# Changing an antibody Fv against a biotin-requiring enzyme

The target is a biotin-requiring enzyme from Burkholderiales.

Target sequence, possibly a single domain: MSEIHLPQDAWQDVEPGTEALLEQWLVKPGDSVKAGQSVAVVVMVKTSIDVLAPEDGVLDQVLIEADATVAQGKPLATLRAA

Starting heavy chain (HC) and light chain (LC), each numbered sequentially: VH: QVQLQESGPGLVKPSETLSLTCTVSGFSLSIYFDHWVRQAPGKGLEWLGVIRSDGKAYYNTPFTSRLTISVDTSKNQFSLKLSSVTAADTAVYYCARSGSLLFAHWGQGTLVTVSS VL: EIVLTQSPDFQSVTPKEKVTITCRASQSVGLSLHWYQQKPDQSPKLLIKHVSLSMSGIPSRFSGSGSGTDFTLTINSLEAEDAATYYCQQSRDIPLTFGQGTKLEIK

Structure prediction before any mutation:
């Protein structure tokens, strides 16, 4: 079981306490994913960020729903082995 | 059913300020982006700027000295002021709102002509 | 600033033909590329967001593909009502930018 996070460099030059907006999930629980595959799009202040699967697996649980915000350090979803 | 409606004068004299208001209904997100986009006659779409629901605004580079976008949350409105207009500012002006940096909901557009 | 270049600028097409419109970005925009249709005297309408995600109510003949810098909008069987100008738009970075547009006419 691993977690899906925004890349750490997404928070560079961002005011402390800023939250990102999860705009869109590209996959749903039960979907197989490959390492490096885009699984969500997040809006950070004035940029869009592709969120990538860290490894091959199956999307297990969505922790941040679309249209909700995410704080630094919070996981977006869990990933389990196939 | 999100609805946006532009309002304001359709004729503005050169060197004066173009002022438009967009009234929004049917939107429920707490974090959103309010955009202005324009289209000169026979030309393509040009993004002017955005204001986030928290009041922070970002403007396209050519407009940073002339453009102000503001929000009035009590009236569910946002506005555009473009100072020192010339004939090159003649265009259809659209307002748009979304929870992101794309344009899911557009107003109908209002033609503003800059002429003496 | 990210420049989007569409091809072709203009195409006269016969109904039921397949139409392909391309959009090339001057630098990677990931999947933050969207397509709009604009009919004469109307507001633009969002067709496809994030490269390939069709908006509700969009006919299945419209599809999008690509990633990074090269993107394609495809109309698999053109209908007369599809005569319009099509724009790509990137949301990767502010300033947000549009392609110059592709006008489709019915032959």
């Amino acid at each position: 079981m691993s977690e899906i996070h925004l890349p750490q460099d997404a928070w560079q030059d961002v005011e402390p306490g800023t939250e990102a907006l999860l705009e869109q999930w590209l996959v749903k629980p039960g979907d197989s994913v490959k390492a490096g595959q885009s699984v969500a799009v997040v809006v950070m202040v004035k940029t869009s960020i592709d969120v990538l699967a860290p490894e091959d697996g199956v999307l297990d649980q969505v922790l941040i729903e679309a249209d909700a915000t995410v704080a630094q350090g919070k996981p977006l979803a869990t990933l389990r082995a196939a | 059913q999100v609805q946006l409606q532009e309002s304001g004068p359709g004729l503005v004299k050169p060197s004066e300020t173009l002022s438009l208001t967009c009234t929004v209904s049917g939107f429920s997100l707490s974090i959103y982006f309010d955009h202005w986009v324009r289209q000169a006659p026979g030309k393509g779409l040009e993004w002017l700027g955005v204001i986030r629901s928290d009041g922070k605004a970002y403007y396209n580079t050519p407009f940073t000295s002339r453009l102000t976008i503001s929000v009035d949350t009590s009236k569910n409105q946002f506005s555009l002021k473009l100072s020192s207009v010339t004939a090159a500012d003649t265009a259809v002006y659209y307002c748009a709102r979304s929870g992101s940096l794309l344009f899911a909901h557009w107003g109908q557009g209002t033609l503003v002509t800059v002429s003496s | 600033e990210i420049v989007l270049t569409q091809s072709p600028d203009f195409q006269s097409v016969t109904p039921k033909e397949k139409v392909t419109i391309t959009c090339r970005a001057s630098q990677s925009v990931g999947l933050s590329l969207h397509w709009y249709q604009q009919k004469p005297d109307q507001s633009p309408k969002l067709l496809i967001k994030h490269v390939s995600l069709s908006m509700s109510g969009i006919p299945s003949r419209f599809s999008g593909s690509g990633s990074g810098t090269d993107f394609t909008l495809t109309i698999n069987s053109l209908e007369a009502e599809d005569a319009a100008t099509y724009y790509c738009q990137q949301s990767r970075d502010i300033p947000l930018t549009f392609g110059q547009g592709t006008k489709l006419e019915i032959k």

All structures and binding changes described here are computational predictions, not experimental observations.

## HC F33Y + LC G30Y + LC I94W

What do three larger, aromatic side chains do?

Result: The mutant ranks far worse than the starting design. Originally, HC Phe33 rests against target Val43, LC Gly30 grazes target Asp50, and LC Ile94 pairs backbones with target Lys46. The added bulk may crowd these sites, but the mutant cannot be placed reliably and no single change can be blamed.

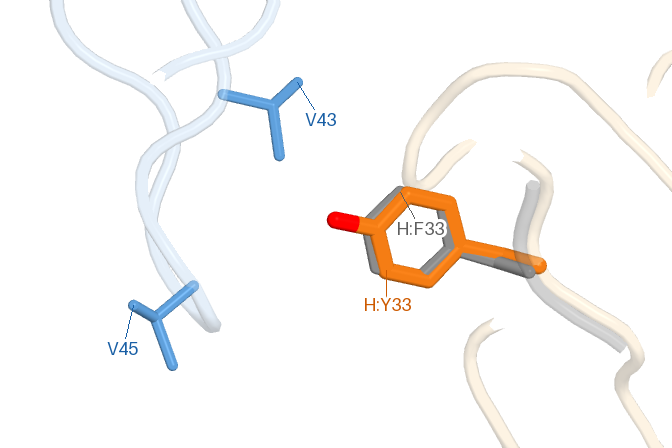
HC F33Y overlaid on the earlier pose, with the old side chain gray, the new one orange, and target Val43 and Val45 blue. Here and below, any dashes link polar atoms that lie close in one sampled model; only those that persist from model to model count as bonds in the text.

## HC R52L + HC L101Y + LC H50W

How does a leucine fare alongside two larger aromatics?

Result: This mutant is a far poorer predicted binder. HC Leu101 normally nestles against target Val43, Lys46 and Thr47, LC His50 hydrogen-bonds to target Glu23, and HC Arg52 hardly reaches target Val45. The rings may not fit, though the new arrangement is uncertain.

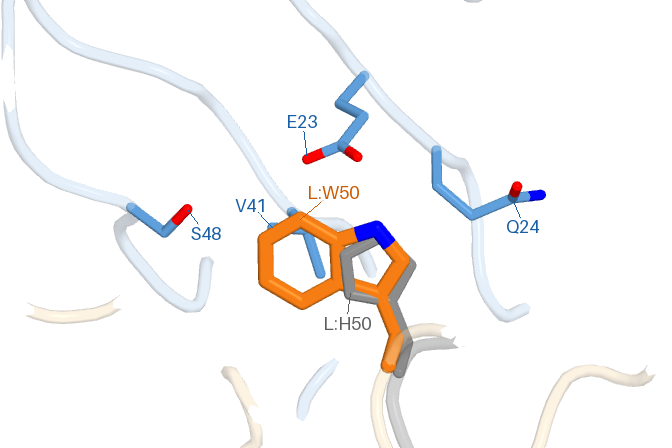
LC H50W overlaid on the earlier pose, near target Glu23, Gln24, Val41 and Ser48.

## LC R92Y

Does the side chain matter where the backbone makes the contact?

Result: The change brings a large predicted loss. LC Arg92, in CDR-L3, shares a backbone hydrogen bond with target Ser48. Tyrosine could in principle do the same, so that contact does not explain the loss.

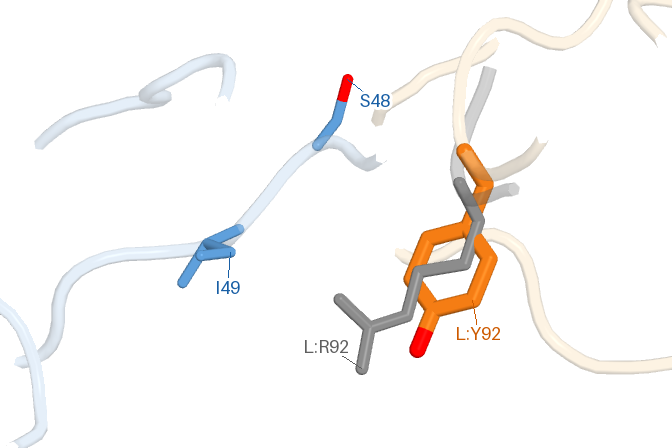
LC R92Y beside target Ser48 and Ile49.

## HC F33R + HC R52Y + HC S100E

What happens when the heavy chain's charges are rearranged?

Result: The mutant ranks worse. HC Ser100 hydrogen-bonds to target Glu23, which a glutamate might repel. Arginine may also suit target Val43 less than the nonpolar HC Phe33 does. With no dependable structure and three changes together, both ideas remain inferences.

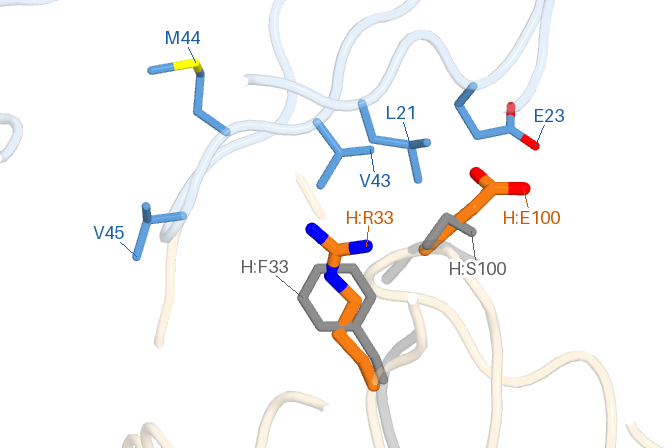
HC S100E + HC F33R with target Leu21, Glu23, Val43, Met44 and Val45.

## HC I31F + LC L31H + LC R92P

How are three ring-shaped side chains received?

Result: Together they are computed to be strongly unfavorable, and the binding geometry is unclear. Beforehand, HC Ile31 touches target Thr69 and LC Leu31 makes a backbone hydrogen bond to target Asp50. Proline restricts the backbone and lacks an amide hydrogen, so it may disturb the pairing of LC 92 with target Ser48.

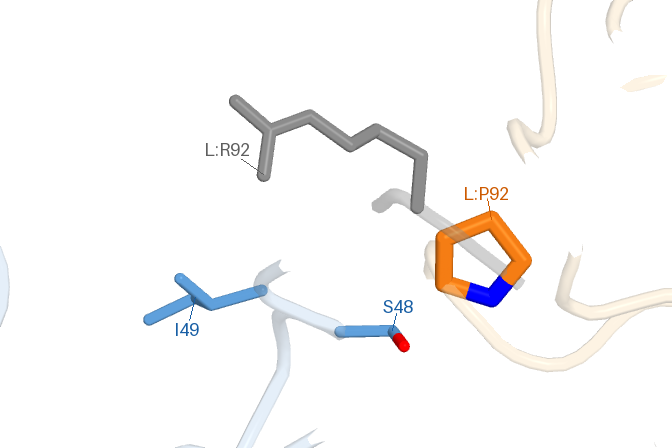
LC R92P beside target Ser48 and Ile49.

## HC S100R + LC K49Y + LC R92N

What follows from replacing three hydrogen-bonding residues?

Result: The mutant is predicted to bind far worse. HC Ser100, the framework residue LC Lys49 and LC Arg92 originally bond to target Glu23, Gln24 and Ser48, respectively. Arginine complements glutamate in charge but may be too long for serine's place. There is no trustworthy structure to check this against.

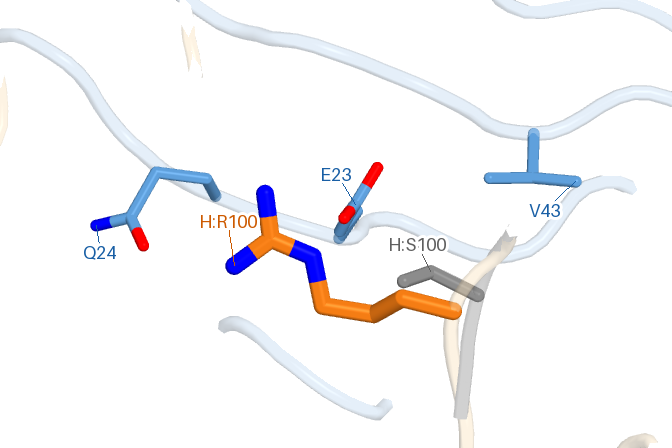
HC S100R overlaid on the earlier pose, near target Glu23, Gln24 and Val43.

## LC S91N

What does a slightly larger polar residue do in CDR-L3?

Result: It gives a predicted loss. LC Ser91 makes a backbone hydrogen bond to target Ser48. Where the chains approach so closely, asparagine may lack room, although its contacts cannot be modelled with confidence.

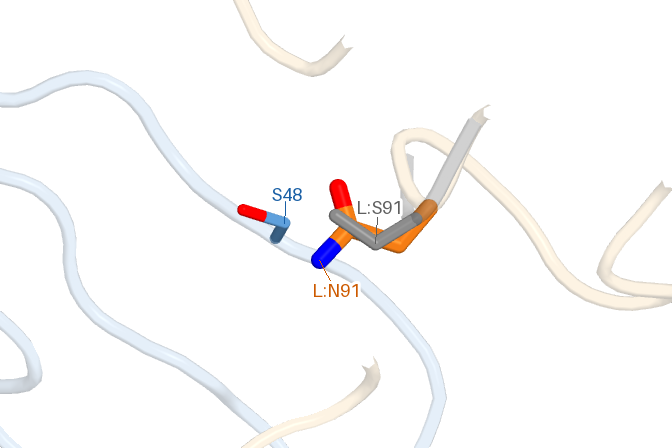
LC S91N beside target Ser48.

## LC L31R + LC H50S + LC R92Q

What comes of one change in each light-chain CDR?

Result: The mutant ranks far worse and has no reliable placement. It removes the LC His50 ring that lies against target Gln24 and Val41, along with the charge of LC Arg92. Any attraction between the new LC Arg31 and target Asp50 apparently fails to compensate.

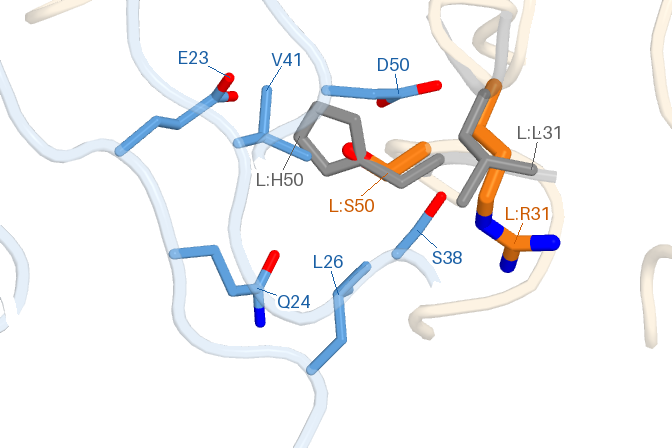
LC H50S + LC L31R with target Glu23, Gln24, Leu26, Ser38, Val41 and Asp50.

## LC H50M

How does methionine compare with histidine in CDR-L2?

Result: Predicted binding is about the same, so the starting design remains the best design so far. LC Met50 gives up the hydrogen bond to target Glu23 and the contact with target Gln24, but lies against target Glu23 and Val41. Packing seems able to stand in for that bond.

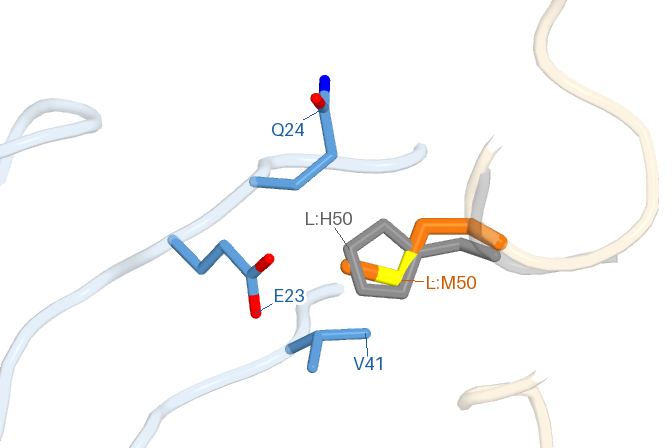
LC H50M with target Glu23, Gln24 and Val41.

## HC R52Y

What does this CDR-H2 tyrosine do on its own?

Result: It produces a large predicted gain and is carried forward. HC Arg52 only brushes target Val45, whereas HC Tyr52 hydrogen-bonds to its backbone, perhaps because the rigid ring holds the hydroxyl in position.

Elsewhere, HC Phe33 shifts from target Val43 to Leu21, and LC His50 settles against target Glu23. HC Lys56 loses its salt bridge to target Glu15, and HC Leu101 leaves target Thr47. The earlier loss with HC F33R + HC R52Y + HC S100E probably comes from one or both of the other changes.

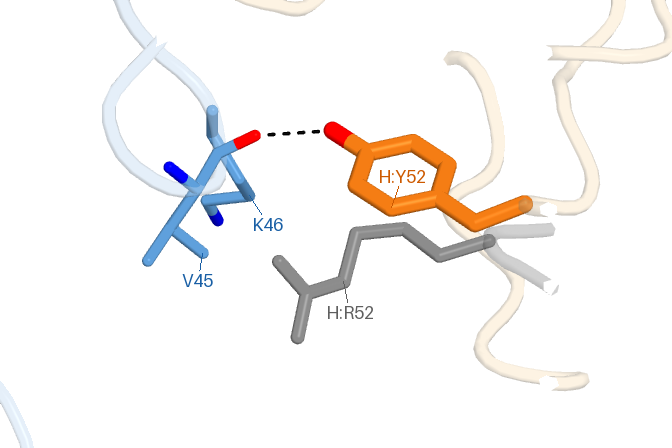
HC R52Y beside target Val45 and Lys46.

## HC L29R + LC L31V + LC S32T

What do a new charge and two beta-branched residues bring?

Result: The mutant ranks far better than the best design so far, and all three changes are kept alongside HC Tyr52. HC Arg29 retains leucine's contact with target Asp67 and adds a salt bridge. LC Val31 trades a backbone hydrogen bond to target Asp50 for packing against target Ser38 and Asp50. LC Thr32 sits against target Ser48, which serine scarcely reaches.

HC Phe33 also regains target Val43, LC His50 hydrogen-bonds to target Glu23, and LC Leu53 reaches target Leu26. Charge pairing and a closer CDR-L1 fit may both help, but their shares are not separated here.

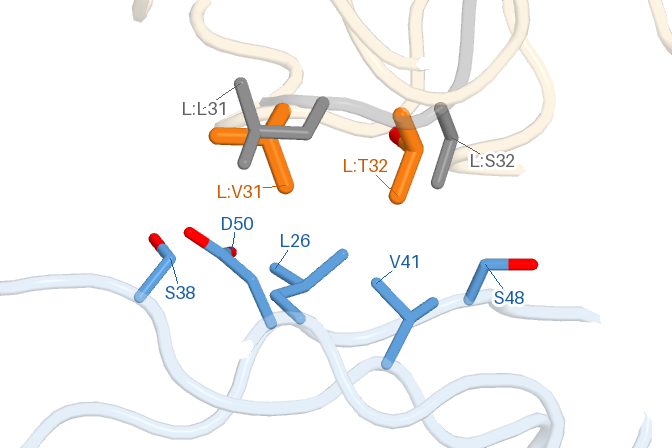
LC L31V + LC S32T with target Leu26, Ser38, Val41, Ser48 and Asp50.

## HC Y52R

What happens when arginine returns in this new setting?

Result: The reversal is computed to be unfavorable. The hydrogen bond and packing with target Val45 give way to a glancing touch. HC Phe33 loses target Leu21, and LC Ile94 loses its backbone bond to target Lys46. HC Leu101 picks up target Lys46 and Thr47, apparently too little to compensate.

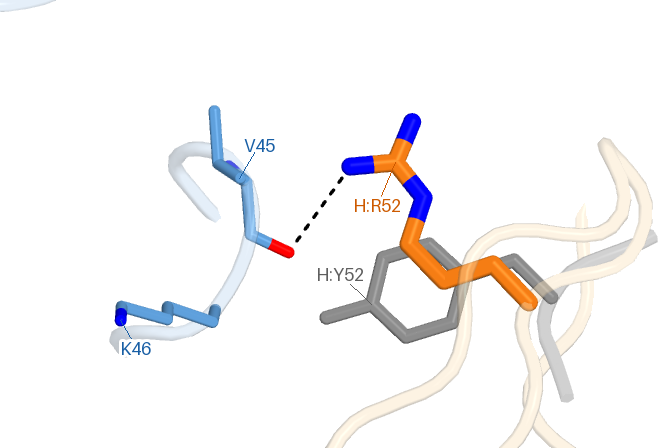
HC Y52R beside target Val45 and Lys46.

## HC Y58W

Does ring size matter at this CDR-H2 position?

Result: The ranking is essentially unchanged, and tyrosine stays. Both rings lie against target Lys46, and tryptophan finds no additional partner.

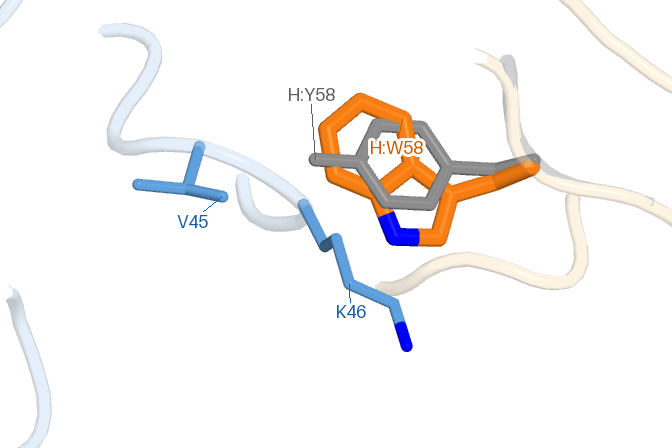
HC Y58W beside target Val45 and Lys46.

## HC R29S + HC Y58F + LC R92K

How does a shortened side chain fare with two conservative swaps?

Result: The mutant ranks about level with the best design so far and is not adopted. HC Ser29 loses target Asp67, HC Phe58 still touches target Lys46, and LC Lys92 keeps arginine's hydrogen bonds to target Ser48. LC Thr32 gains target Val41, while other contacts lapse, including the backbone pairing of LC Ser91 with target Ser48.

The salt bridge may therefore be dispensable, unless the other changes mask its loss. Lysine is the only replacement at LC 92 seen without a predicted loss, suggesting a preference for a long, positive side chain.

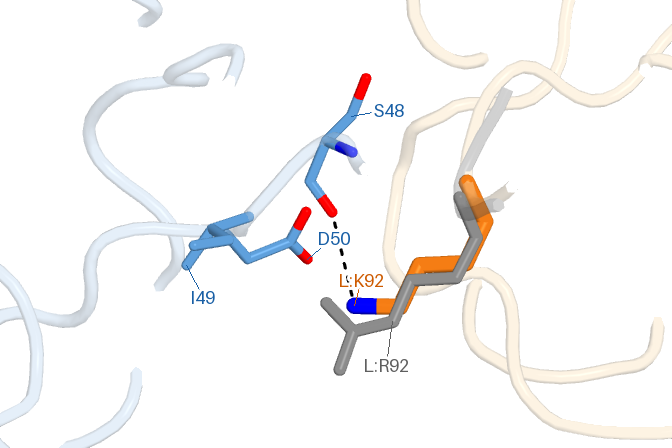
LC R92K with target Ser48, Ile49 and Asp50.

## HC Y52A + HC G99A + LC L53I

What do two alanines and an isoleucine do?

Result: The mutant is a poorer predicted binder. HC Ala52 makes no lasting target contact, and HC Ala99, like glycine, only skims target Leu21. LC Ile53 keeps target Gln24 but loses Leu26. HC Phe33 leaves target Leu21, as it does with HC Y52R, so removing the tyrosine plausibly contributes.

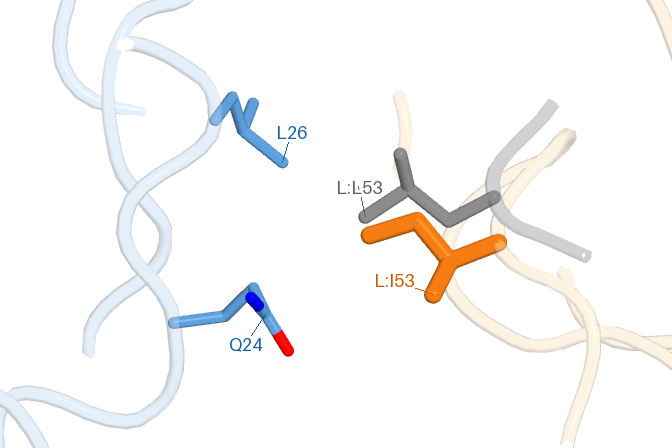
LC L53I beside target Gln24 and Leu26.

## HC L29R + HC R52Y + LC L31V + LC S32T

These changes make up the overall best design, which is predicted to bind far better than the start and has a confidently modelled interface.

Final sequences: VH: QVQLQESGPGLVKPSETLSLTCTVSGFSRSIYFDHWVRQAPGKGLEWLGVIYSDGKAYYNTPFTSRLTISVDTSKNQFSLKLSSVTAADTAVYYCARSGSLLFAHWGQGTLVTVSS VL: EIVLTQSPDFQSVTPKEKVTITCRASQSVGVTLHWYQQKPDQSPKLLIKHVSLSMSGIPSRFSGSGSGTDFTLTINSLEAEDAATYYCQQSRDIPLTFGQGTKLEIK

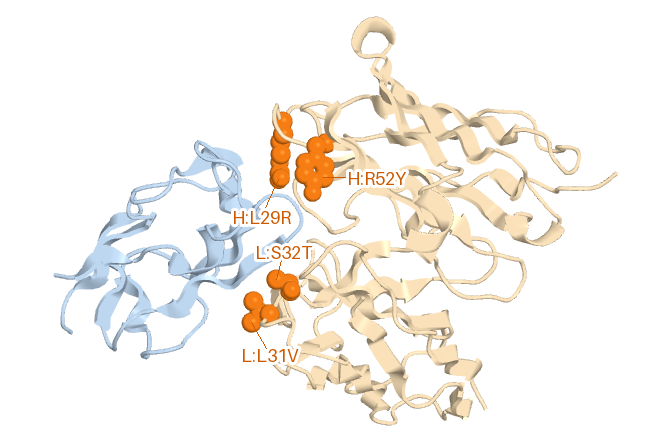
The whole final complex, with the target pale blue, the binder pale orange and the changed side chains as orange spheres.

## What this target wants from a binder

The predictions most clearly favor tyrosine at HC 52, bonding to the backbone of target Val45. Nearby, they favor nonpolar cover from HC Ile31, Phe33 and Leu101 over target Leu21 and Val43. An aromatic ring at HC 58 meets target Lys46, and its identity seems to matter little.

CDR-L3 supplies backbone hydrogen bonds, from LC Ser91 and Arg92 to target Ser48 and from LC Ile94 to target Lys46. The predictions favor a small residue at LC 91 and arginine or lysine at LC 92.

Target Glu23 and Gln24 have polar partners in HC Ser100, LC Lys49 and LC His50, although methionine serves about equally at LC 50. Compact LC Val31 and Thr32 are favored as a group with HC Arg29, whose salt bridge may be optional.

The predictions argue against arginine at HC 52, asparagine at LC 91 and tyrosine at LC 92. Larger or charged residues at HC 33, 100 and 101 also look risky, though that evidence comes only from combined changes.